Biochemist: The target is a DUF4274 domain-containing protein from Acinetobacter: MKKISNAVFTDLIDQIWLNFLQQATPEDIYQSVISSNWDGNQYLLNWILNHAEVDQAVILAIYWMSGIRYLKQYKNREEVLEKASWSIESYDYLQQLEQKYLNGFWKNQNFAYDPSHDHDEYNWVTEYAEIEIQQEIPEKMLQVLEGKHLTRSSKFEDGLPEPFLSQVWALFDEYEIEDELG

The starting nanobody, numbered sequentially along its chain, is: QVQLQESGGGLVQAGGSLRLSCTTSGLYSSNYILSWFRQAPGEEREFVGAIITSSDRTDYADSVKGRFTISRDNAKNTFYLQMNSLKTEDTAVYYCAAKSAYFIHSRRRRIYWGQGTQVTVSS

Predicted structure:
């Protein structure tokens, strides 16, 4: 196996994500999000945050699958830093996502989405209901979106379809990462 | 192909010390929560402690606070559990685990587990 730094390995992974995203259909983006394991998908998440053509259903899926209900127990960023500092990157991402959604950054709305009845029949709205909210969830984020109903595709695993998925596995087979822990 | 492997388990007398190691491979993304858990026979798996790779902040179960310490060596892709003032009730199989710190509250996030190492504390 060839030796590689974490930074260089991450660049190789990111290039595979970019190649996928450059050809992905709106449906492919939805499938990528719902099949993500949330490990190593930061490129996808940042790409979505900056691409206004992404469907609103995708944004709501990210928002609700993220565990946002748990984070709303903190009243502001300062309290997150004080009491749950390990969550600050996720908190900052979700605050940006929420604000951009409320301000109309993503204009396309073609897919159905219901946060209380998602593609896996899961109710995100009641997740962590036992925890008191200190920061309200905006009504618009609870919206049920009408449109084309998409079901989970068996073609996607860990956010990627072939050939991109195999390309990621080939990198793990070729390289030994010397500084994984930073 | 994320892999975690524990080592350093064994037999130790009460009041003694032991250091466990967990070597990682395939962790490349960003920030992880690196954790130790333990399971005694007939018991549920129990949280022992964790370290966050971005800040080195640690957290411990009340039962081990002040006796156990987690640290890491980035150059070796290894993190450690230093166990001092060991008691017979610390006898268990100890597991290391890793999960991404990104979206840590999502119930769909994958957790990676080691195979475990036995620690036996004799009186």
């Amino acid at each position: 196996m060839k030796k590689i730094s974490n930074a260089v390995f991450t660049d190789l992974i990111d290039q595979i994500w970019l190649n996928f995203l450059q050809q992905a259909t709106p449906e492919d983006i939805y499938q990528s999000v719902i099949s993500s394991n949330w490990d190593g998908n930061q490129y996808l998440l940042n790409w979505i945050l900056n691409h206004a053509e992404v469907d609103q259903a995708v944004i709501l899926a990210i928002y609700w699958m993220s565990g946002i209900r748990y984070l709303k127990q903190y009243k502001n960023r300062e309290e997150v830093l004080e009491k749950a500092s390990w969550s600050i990157e996720s908190y900052d991402y979700l605050q940006q996502l929420e604000q951009k959604y409320l301000n109309g950054f993503w204009k396309n709305q073609n897919f159905a989405y219901d946060p209380s009845h998602d593609h896996d029949e899961y109710n995100w709205v009641t997740e962590y209901a036992e925890i008191e909210i200190q920061q309200e969830i905006p009504e618009k984020m609870l919206q049920v979106l009408e449109g084309k109903h998409l079901t989970r595709s068996s073609k996607f695993e860990d956010g990627l379809p072939e050939p991109f998925l195999s390309q990621v596995w080939a990198l793990f087979d070729e390289y030994e990462i010397e500084d994984e822990l930073g | 192909q994320v892999q975690l492997q524990e080592s350093g388990g064994g037999l130790v007398q009460a009041g003694g010390s032991l250091r466990l190691s967990c070597t990682t491979s395939g962790l490349y993304s960003s920030n992880y929560i690196l954790s130790w858990f333990r399971q005694a026979p007939g018991e549920e798996r129990e949280f022992v402690g964790a370290i966050i790779t971005s800040s080195d902040r640690t957290d411990y179960a009340d039962s081990v606070k002040g006796r156990f310490t987690i640290s890491r060596d980035n150059a070796k892709n290894t993190f450690y559990l230093q166990m001092n003032s060991l008691k017979t009730e610390d006898t268990a199989v100890y597991y290391c685990a890793a999960k991404s710190a990104y979206f840590i509250h999502s119930r769909r996030r994958r957790i990676y587990w080691g195979q475990g190492t036995q620690v036996t504390v004799s009186s």

Structural biologist: Nothing here is measured, since the structures and all effects on binding are a model's predictions.

Biochemist: The first step puts phenylalanine in place of Gly26, in the binder's CDR1. What happens?

Structural biologist: Predicted affinity decreases. The Gly26 backbone hydrogen-bonds to the target's Glu180, whereas the mutant cannot be placed reliably. The loop may need glycine's small size or flexibility.

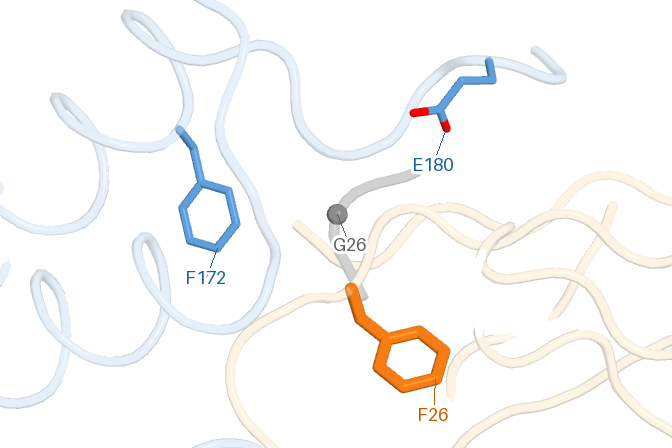
Phenylalanine in place of Gly26 near target Phe172 and Glu180, with the old residue gray, the new orange and the target's blue. Dashes in these pictures mark polar contacts in a single prediction; the description keeps to bonds found in a majority of the models.

Biochemist: What about lysine in place of both Gly26 and CDR3's Arg108?

Structural biologist: The pair is predicted to be harmful. In the parent, Arg108 forms a salt bridge with target Asp120 and rests against Trp124, though near the like-charged Arg152. The mutant's binding mode is uncertain. Lysine keeps the charge, so losing Gly26 could be explanation enough.

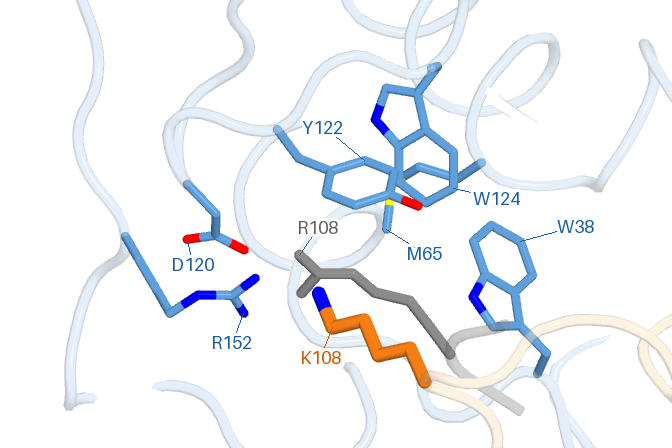
Lysine in place of Arg108, overlaid on the parent's pose, with target Asp120, Trp124 and Arg152.

Biochemist: And glutamate in place of Leu27, in CDR1?

Structural biologist: It comes out behind in the prediction. Leu27 lies against target Glu180 and hydrogen-bonds to it through the backbone. No dependable complex emerges with glutamate, plausibly because the neighbouring acids repel.

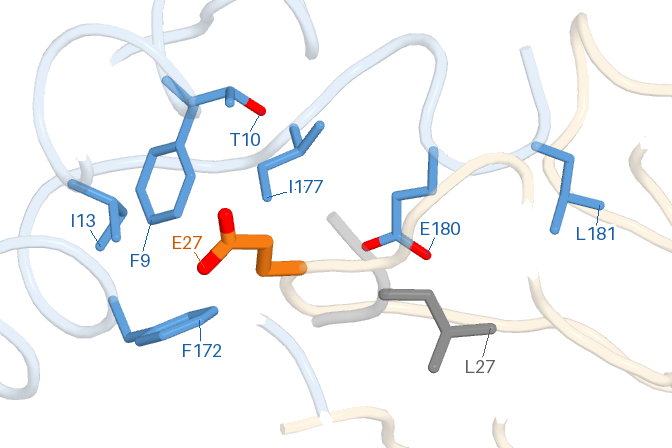
Glutamate in place of Leu27, overlaid on the parent's pose, near target Glu180 and Leu181.

Biochemist: What does glycine in place of Ser29 do in that loop?

Structural biologist: Predicted affinity increases, and this becomes the parent. Serine's hydrogen bond to target Gln42 gives way to backbone bonds with Asn6 and Thr10, while the binder's Asn31 gains a bond to target Glu89. Removing the side chain probably lets the backbone settle against the helix.

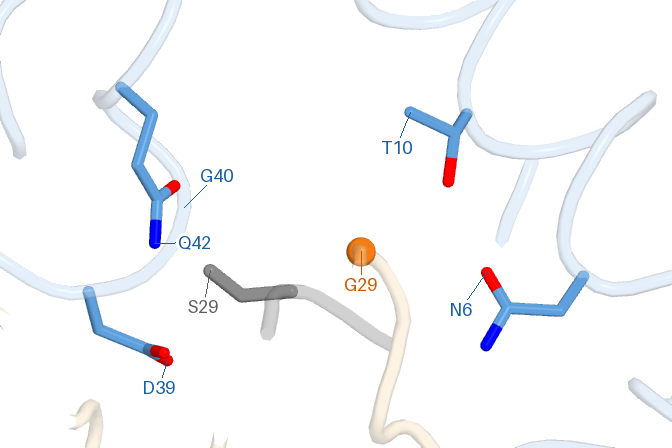
Glycine in place of Ser29, with target Asn6, Thr10 and Gln42.

Biochemist: In CDR3, how about asparagine in place of Ser100 and proline in place of Arg107?

Structural biologist: Together they are predicted to stabilize the complex greatly, and both carry forward. Ser100 only grazes the target, but the longer Asn100 reaches and hydrogen-bonds to its Asp39. Pro107 gives up arginine's contact with target Tyr122 yet stays against Trp124 and Glu127, perhaps stiffening the loop. Framework Thr24 and Phe79 also meet target Leu181. Neither mutation can take the credit alone.

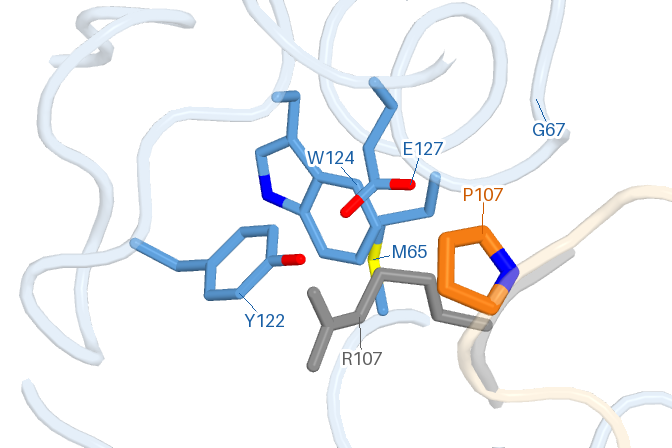
Proline in place of Arg107, with target Tyr122, Trp124 and Glu127.

Biochemist: Suppose we have leucine in place of Gly29 and serine in place of CDR2's Ile52?

Structural biologist: That design is far less likely to bind, by the model, and has no settled position. Leucine may crowd the backbone away from target Asn6 and Thr10, while serine offers less surface to target Trp86, which Ile52 touches.

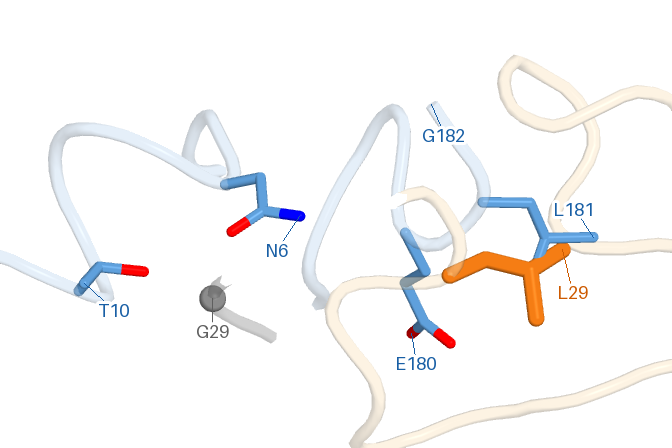
Leucine in place of Gly29, overlaid on the parent's pose, near target Asn6 and Thr10.

Biochemist: The next step has isoleucine in place of Phe103 and serine in place of Arg110, both in CDR3. How does it fare?

Structural biologist: Predicted affinity decreases sharply. Phe103 fills a largely hydrophobic target pocket that includes Trp38, Leu45, Ile62, Tyr93 and Leu94. Arg110 pairs backbones with target Asn37 and forms a salt bridge with Asp158. The mutant gives no trustworthy structure, but isoleucine probably underfills the pocket, and serine lacks the charge.

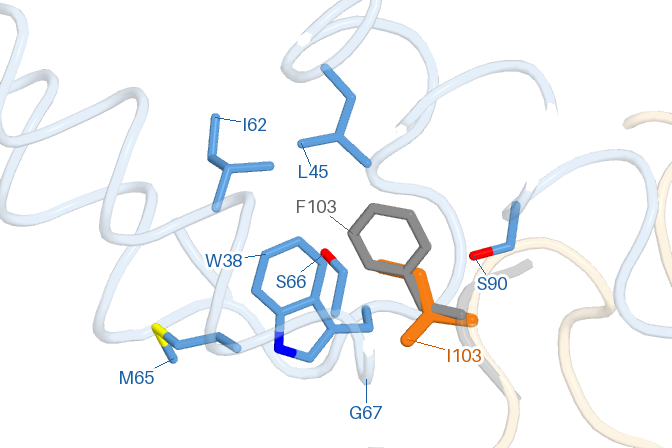
Isoleucine in place of Phe103, among target Trp38, Leu45 and Ile62.

Biochemist: What of valine in place of Leu27, alanine in place of Gly29 and threonine in place of Ser30?

Structural biologist: These CDR1 mutations are predicted to destabilize the complex. Val27 keeps its contacts with target Glu180, but Ala29 loses the backbone bonds to Asn6 and Thr10, and Thr30 loses serine's bond to Gln42. Even a methyl group may be too much at position 29.

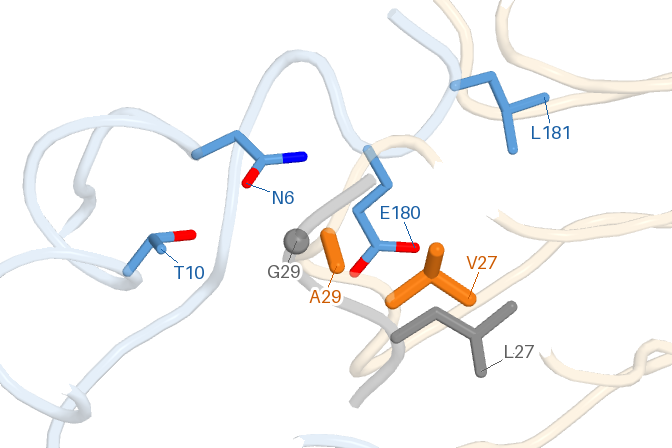
Valine in place of Leu27 and alanine in place of Gly29, with target Asn6, Thr10 and Glu180.

Biochemist: And proline in place of Leu27, with phenylalanine in place of Tyr28?

Structural biologist: That comes out far behind in the prediction, with no reliable placement. Proline lacks an amide hydrogen and restricts the backbone, which could disrupt bonding to target Glu180. Phenylalanine keeps the ring that Tyr28 lays against target Phe9, Thr10, Ile13 and Phe172, but the missing hydroxyl may matter too.

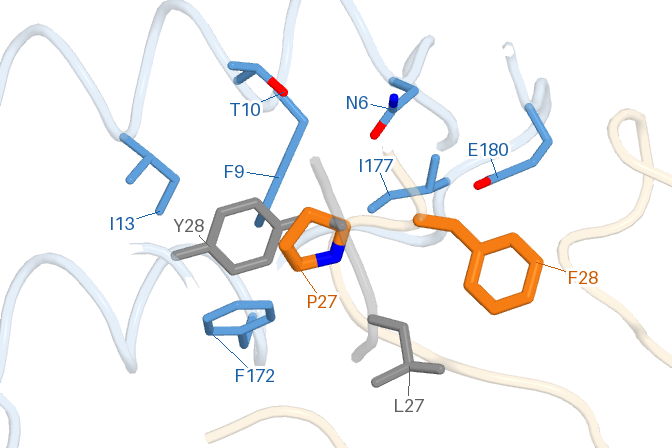
Proline in place of Leu27 and phenylalanine in place of Tyr28, near target Phe9, Phe172 and Glu180.

Biochemist: How about arginine in place of Gly29, tyrosine in place of Asn100 and leucine in place of Tyr112?

Structural biologist: The combination is predicted to be very harmful. In the parent's CDR3, Asn100 and Tyr112 both hydrogen-bond to target Asp39. The mutant's contacts are unresolved, but leucine's side chain cannot make that bond, and the other replacements add bulk where room may be scarce.

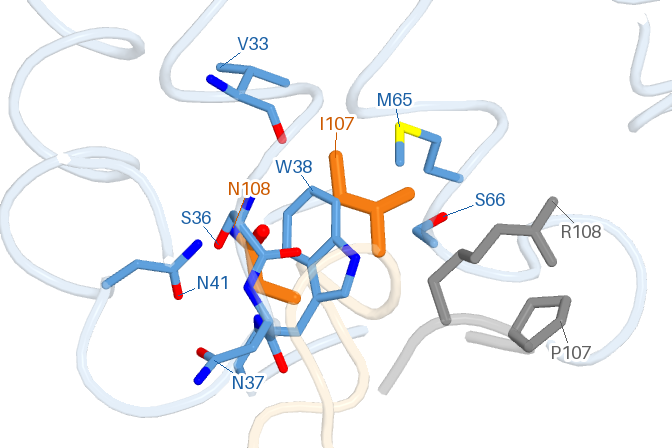
Arginine in place of Gly29 is not drawn here.

Biochemist: Before that step comes a CDR3 variant of the same parent: glycine in place of Ser106, isoleucine in place of Pro107 and asparagine in place of Arg108. What happens there?

Structural biologist: Predicted affinity decreases steeply, and the complex is ill defined. In the parent, Ser106 hydrogen-bonds to the target backbone at Met65 and Ser66, while Pro107 and Arg108 lean on target Trp124. Adding glycine and removing proline may loosen this stretch.

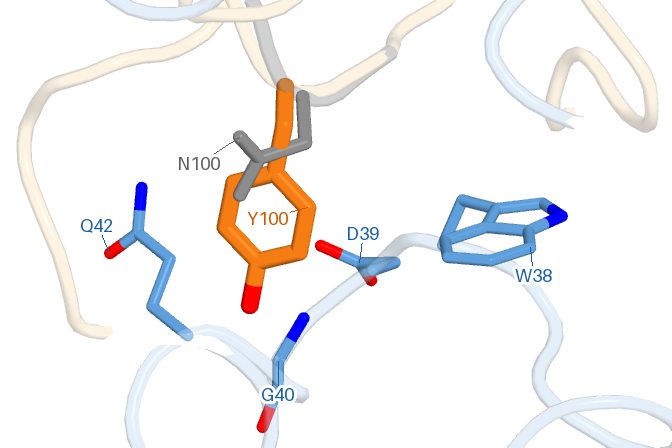
Tyrosine in place of Asn100, overlaid on the parent's pose, with target Trp38, Asp39 and Gln42.

Biochemist: What follows from aspartate in place of Ile52, leucine in place of Tyr102 and lysine in place of Arg110?

Structural biologist: The set is predicted to be helpful and gives the new parent. Asp52 still touches target Trp86. In CDR3, Leu102 keeps target Gln42 and Leu45 but leaves Glu89 and Tyr93, and Lys110 holds Asn37 without the Asp158 salt bridge. The binder's Asn100 lets go of Asp39, while its Ala101 and Arg109 gain hydrogen bonds to target Ser90 and Trp38 respectively. The benefit may come from CDR3 reseating as a whole.

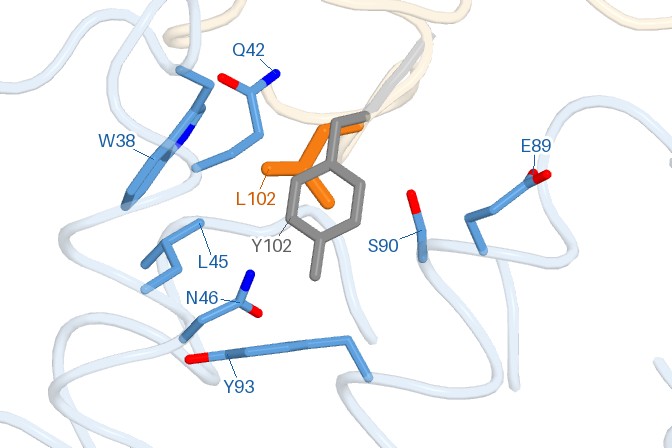
Leucine in place of Tyr102, with target Gln42, Leu45, Glu89 and Tyr93.

Biochemist: And phenylalanine in place of both Tyr28 and Tyr32 in CDR1, plus arginine in place of Leu102?

Structural biologist: By the model, this is much less likely to bind. Phe28 keeps its hydrophobic neighbours but loses target Gly40. Phe32, lacking the hydroxyl, loses the bond to target Asp39. Arg102 no longer touches target Leu45, an unlikely partner for a charge, and the binder's Phe103 slips from Ile62 in the pocket.

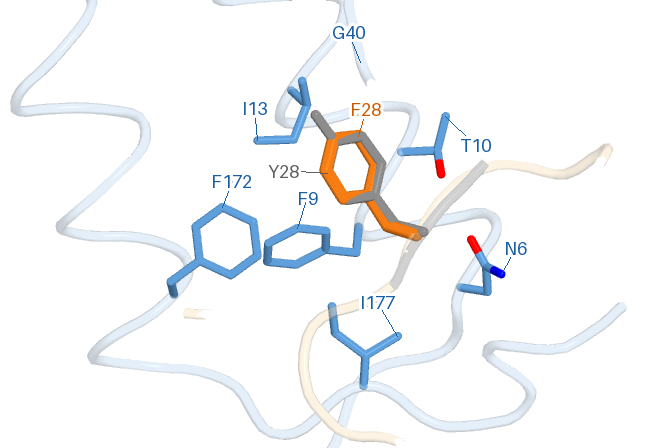
Phenylalanine in place of Tyr28, with target Phe9, Ile13, Gly40 and Phe172.

Biochemist: What about aspartate in place of Ser106 alone?

Structural biologist: It is predicted to destabilize the complex. Aspartate keeps the hydrogen bond to target Trp38 but loses that to the Met65 backbone, probably because it cannot donate as a hydroxyl does. The binder's Arg109 and Lys110 also lose bonds to the target backbone.

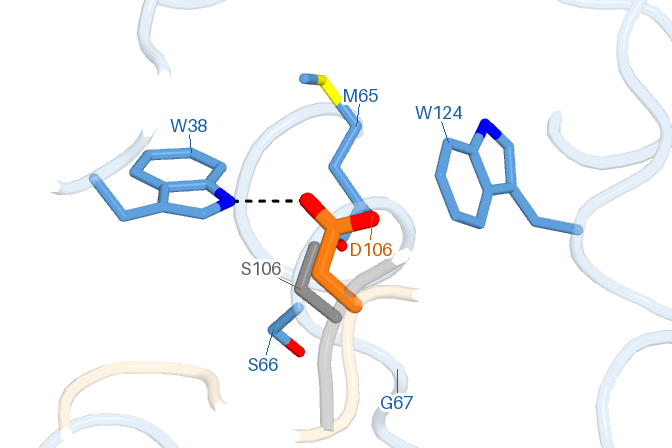
Aspartate in place of Ser106, with target Trp38, Met65 and Ser66.

Biochemist: And phenylalanine in place of CDR2's Ile51, with threonine in place of Pro107?

Structural biologist: This step is predicted to be harmless but no gain, so the parent stays. Either residue at position 51 only brushes the target. Thr107 trades contact with target Trp124 for a hydrogen bond to Glu127, and the binder's Arg57 loses its bond to Ser85. The changes may cancel.

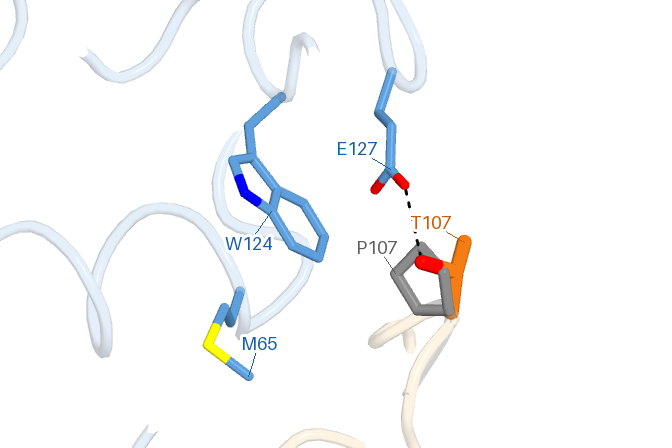
Threonine in place of Pro107, with target Met65, Trp124 and Glu127.

Biochemist: What about isoleucine in place of both Gly29 and Leu102, with lysine in place of Arg108?

Structural biologist: It falls far behind in the prediction, with no convincing bound arrangement. The parent's Arg108 hydrogen-bonds to the backbone of target Ile34 and lies against Met65 and Trp124, which lysine may not reproduce. Bulk at position 29 is again a suspect, though not isolated.

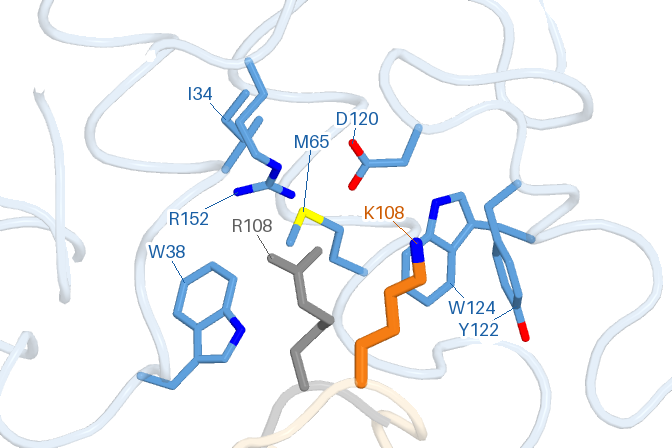
Lysine in place of Arg108, with target Ile34, Met65 and Trp124.

Biochemist: Which design is best overall?

Structural biologist: The current parent, far ahead of the start in the prediction, carries Gly29, Asp52, Asn100, Leu102, Pro107 and Lys110: QVQLQESGGGLVQAGGSLRLSCTTSGLYGSNYILSWFRQAPGEEREFVGAIDTSSDRTDYADSVKGRFTISRDNAKNTFYLQMNSLKTEDTAVYYCAAKNALFIHSPRRKIYWGQGTQVTVSS

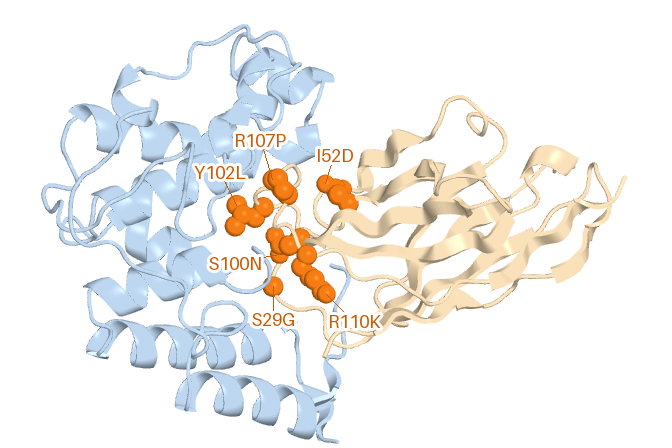
The final complex, with the target pale blue, the binder pale orange and side chains that differ from the start as orange spheres.

Biochemist: So what does this target want from a binder?

Structural biologist: In CDR3, the predictions favor an aromatic Phe103 in the hydrophobic pocket, Leu102 against target Leu45, and a small hydrogen-bond donor at 106 facing the target's Met65 backbone. Pro107 and Arg108 cover target Trp124, though threonine appears tolerable at 107.

In CDR1, they favor glycine at 26 and 29, an uncharged residue at 27 beside target Glu180, and Tyr28 on the patch around target Phe9 and Phe172. The binder's Tyr32 and Tyr112 offer hydroxyls to target Asp39, CDR2 covers target Trp86, and the framework holds target Glu180 and Leu181.

They disfavor bulk at 26 and acids at 27 or 106. With less certainty, because those mutations come in combinations, they also argue against enlarging Gly29, shrinking Phe103 or removing the hydroxyls that meet the target's Asp39.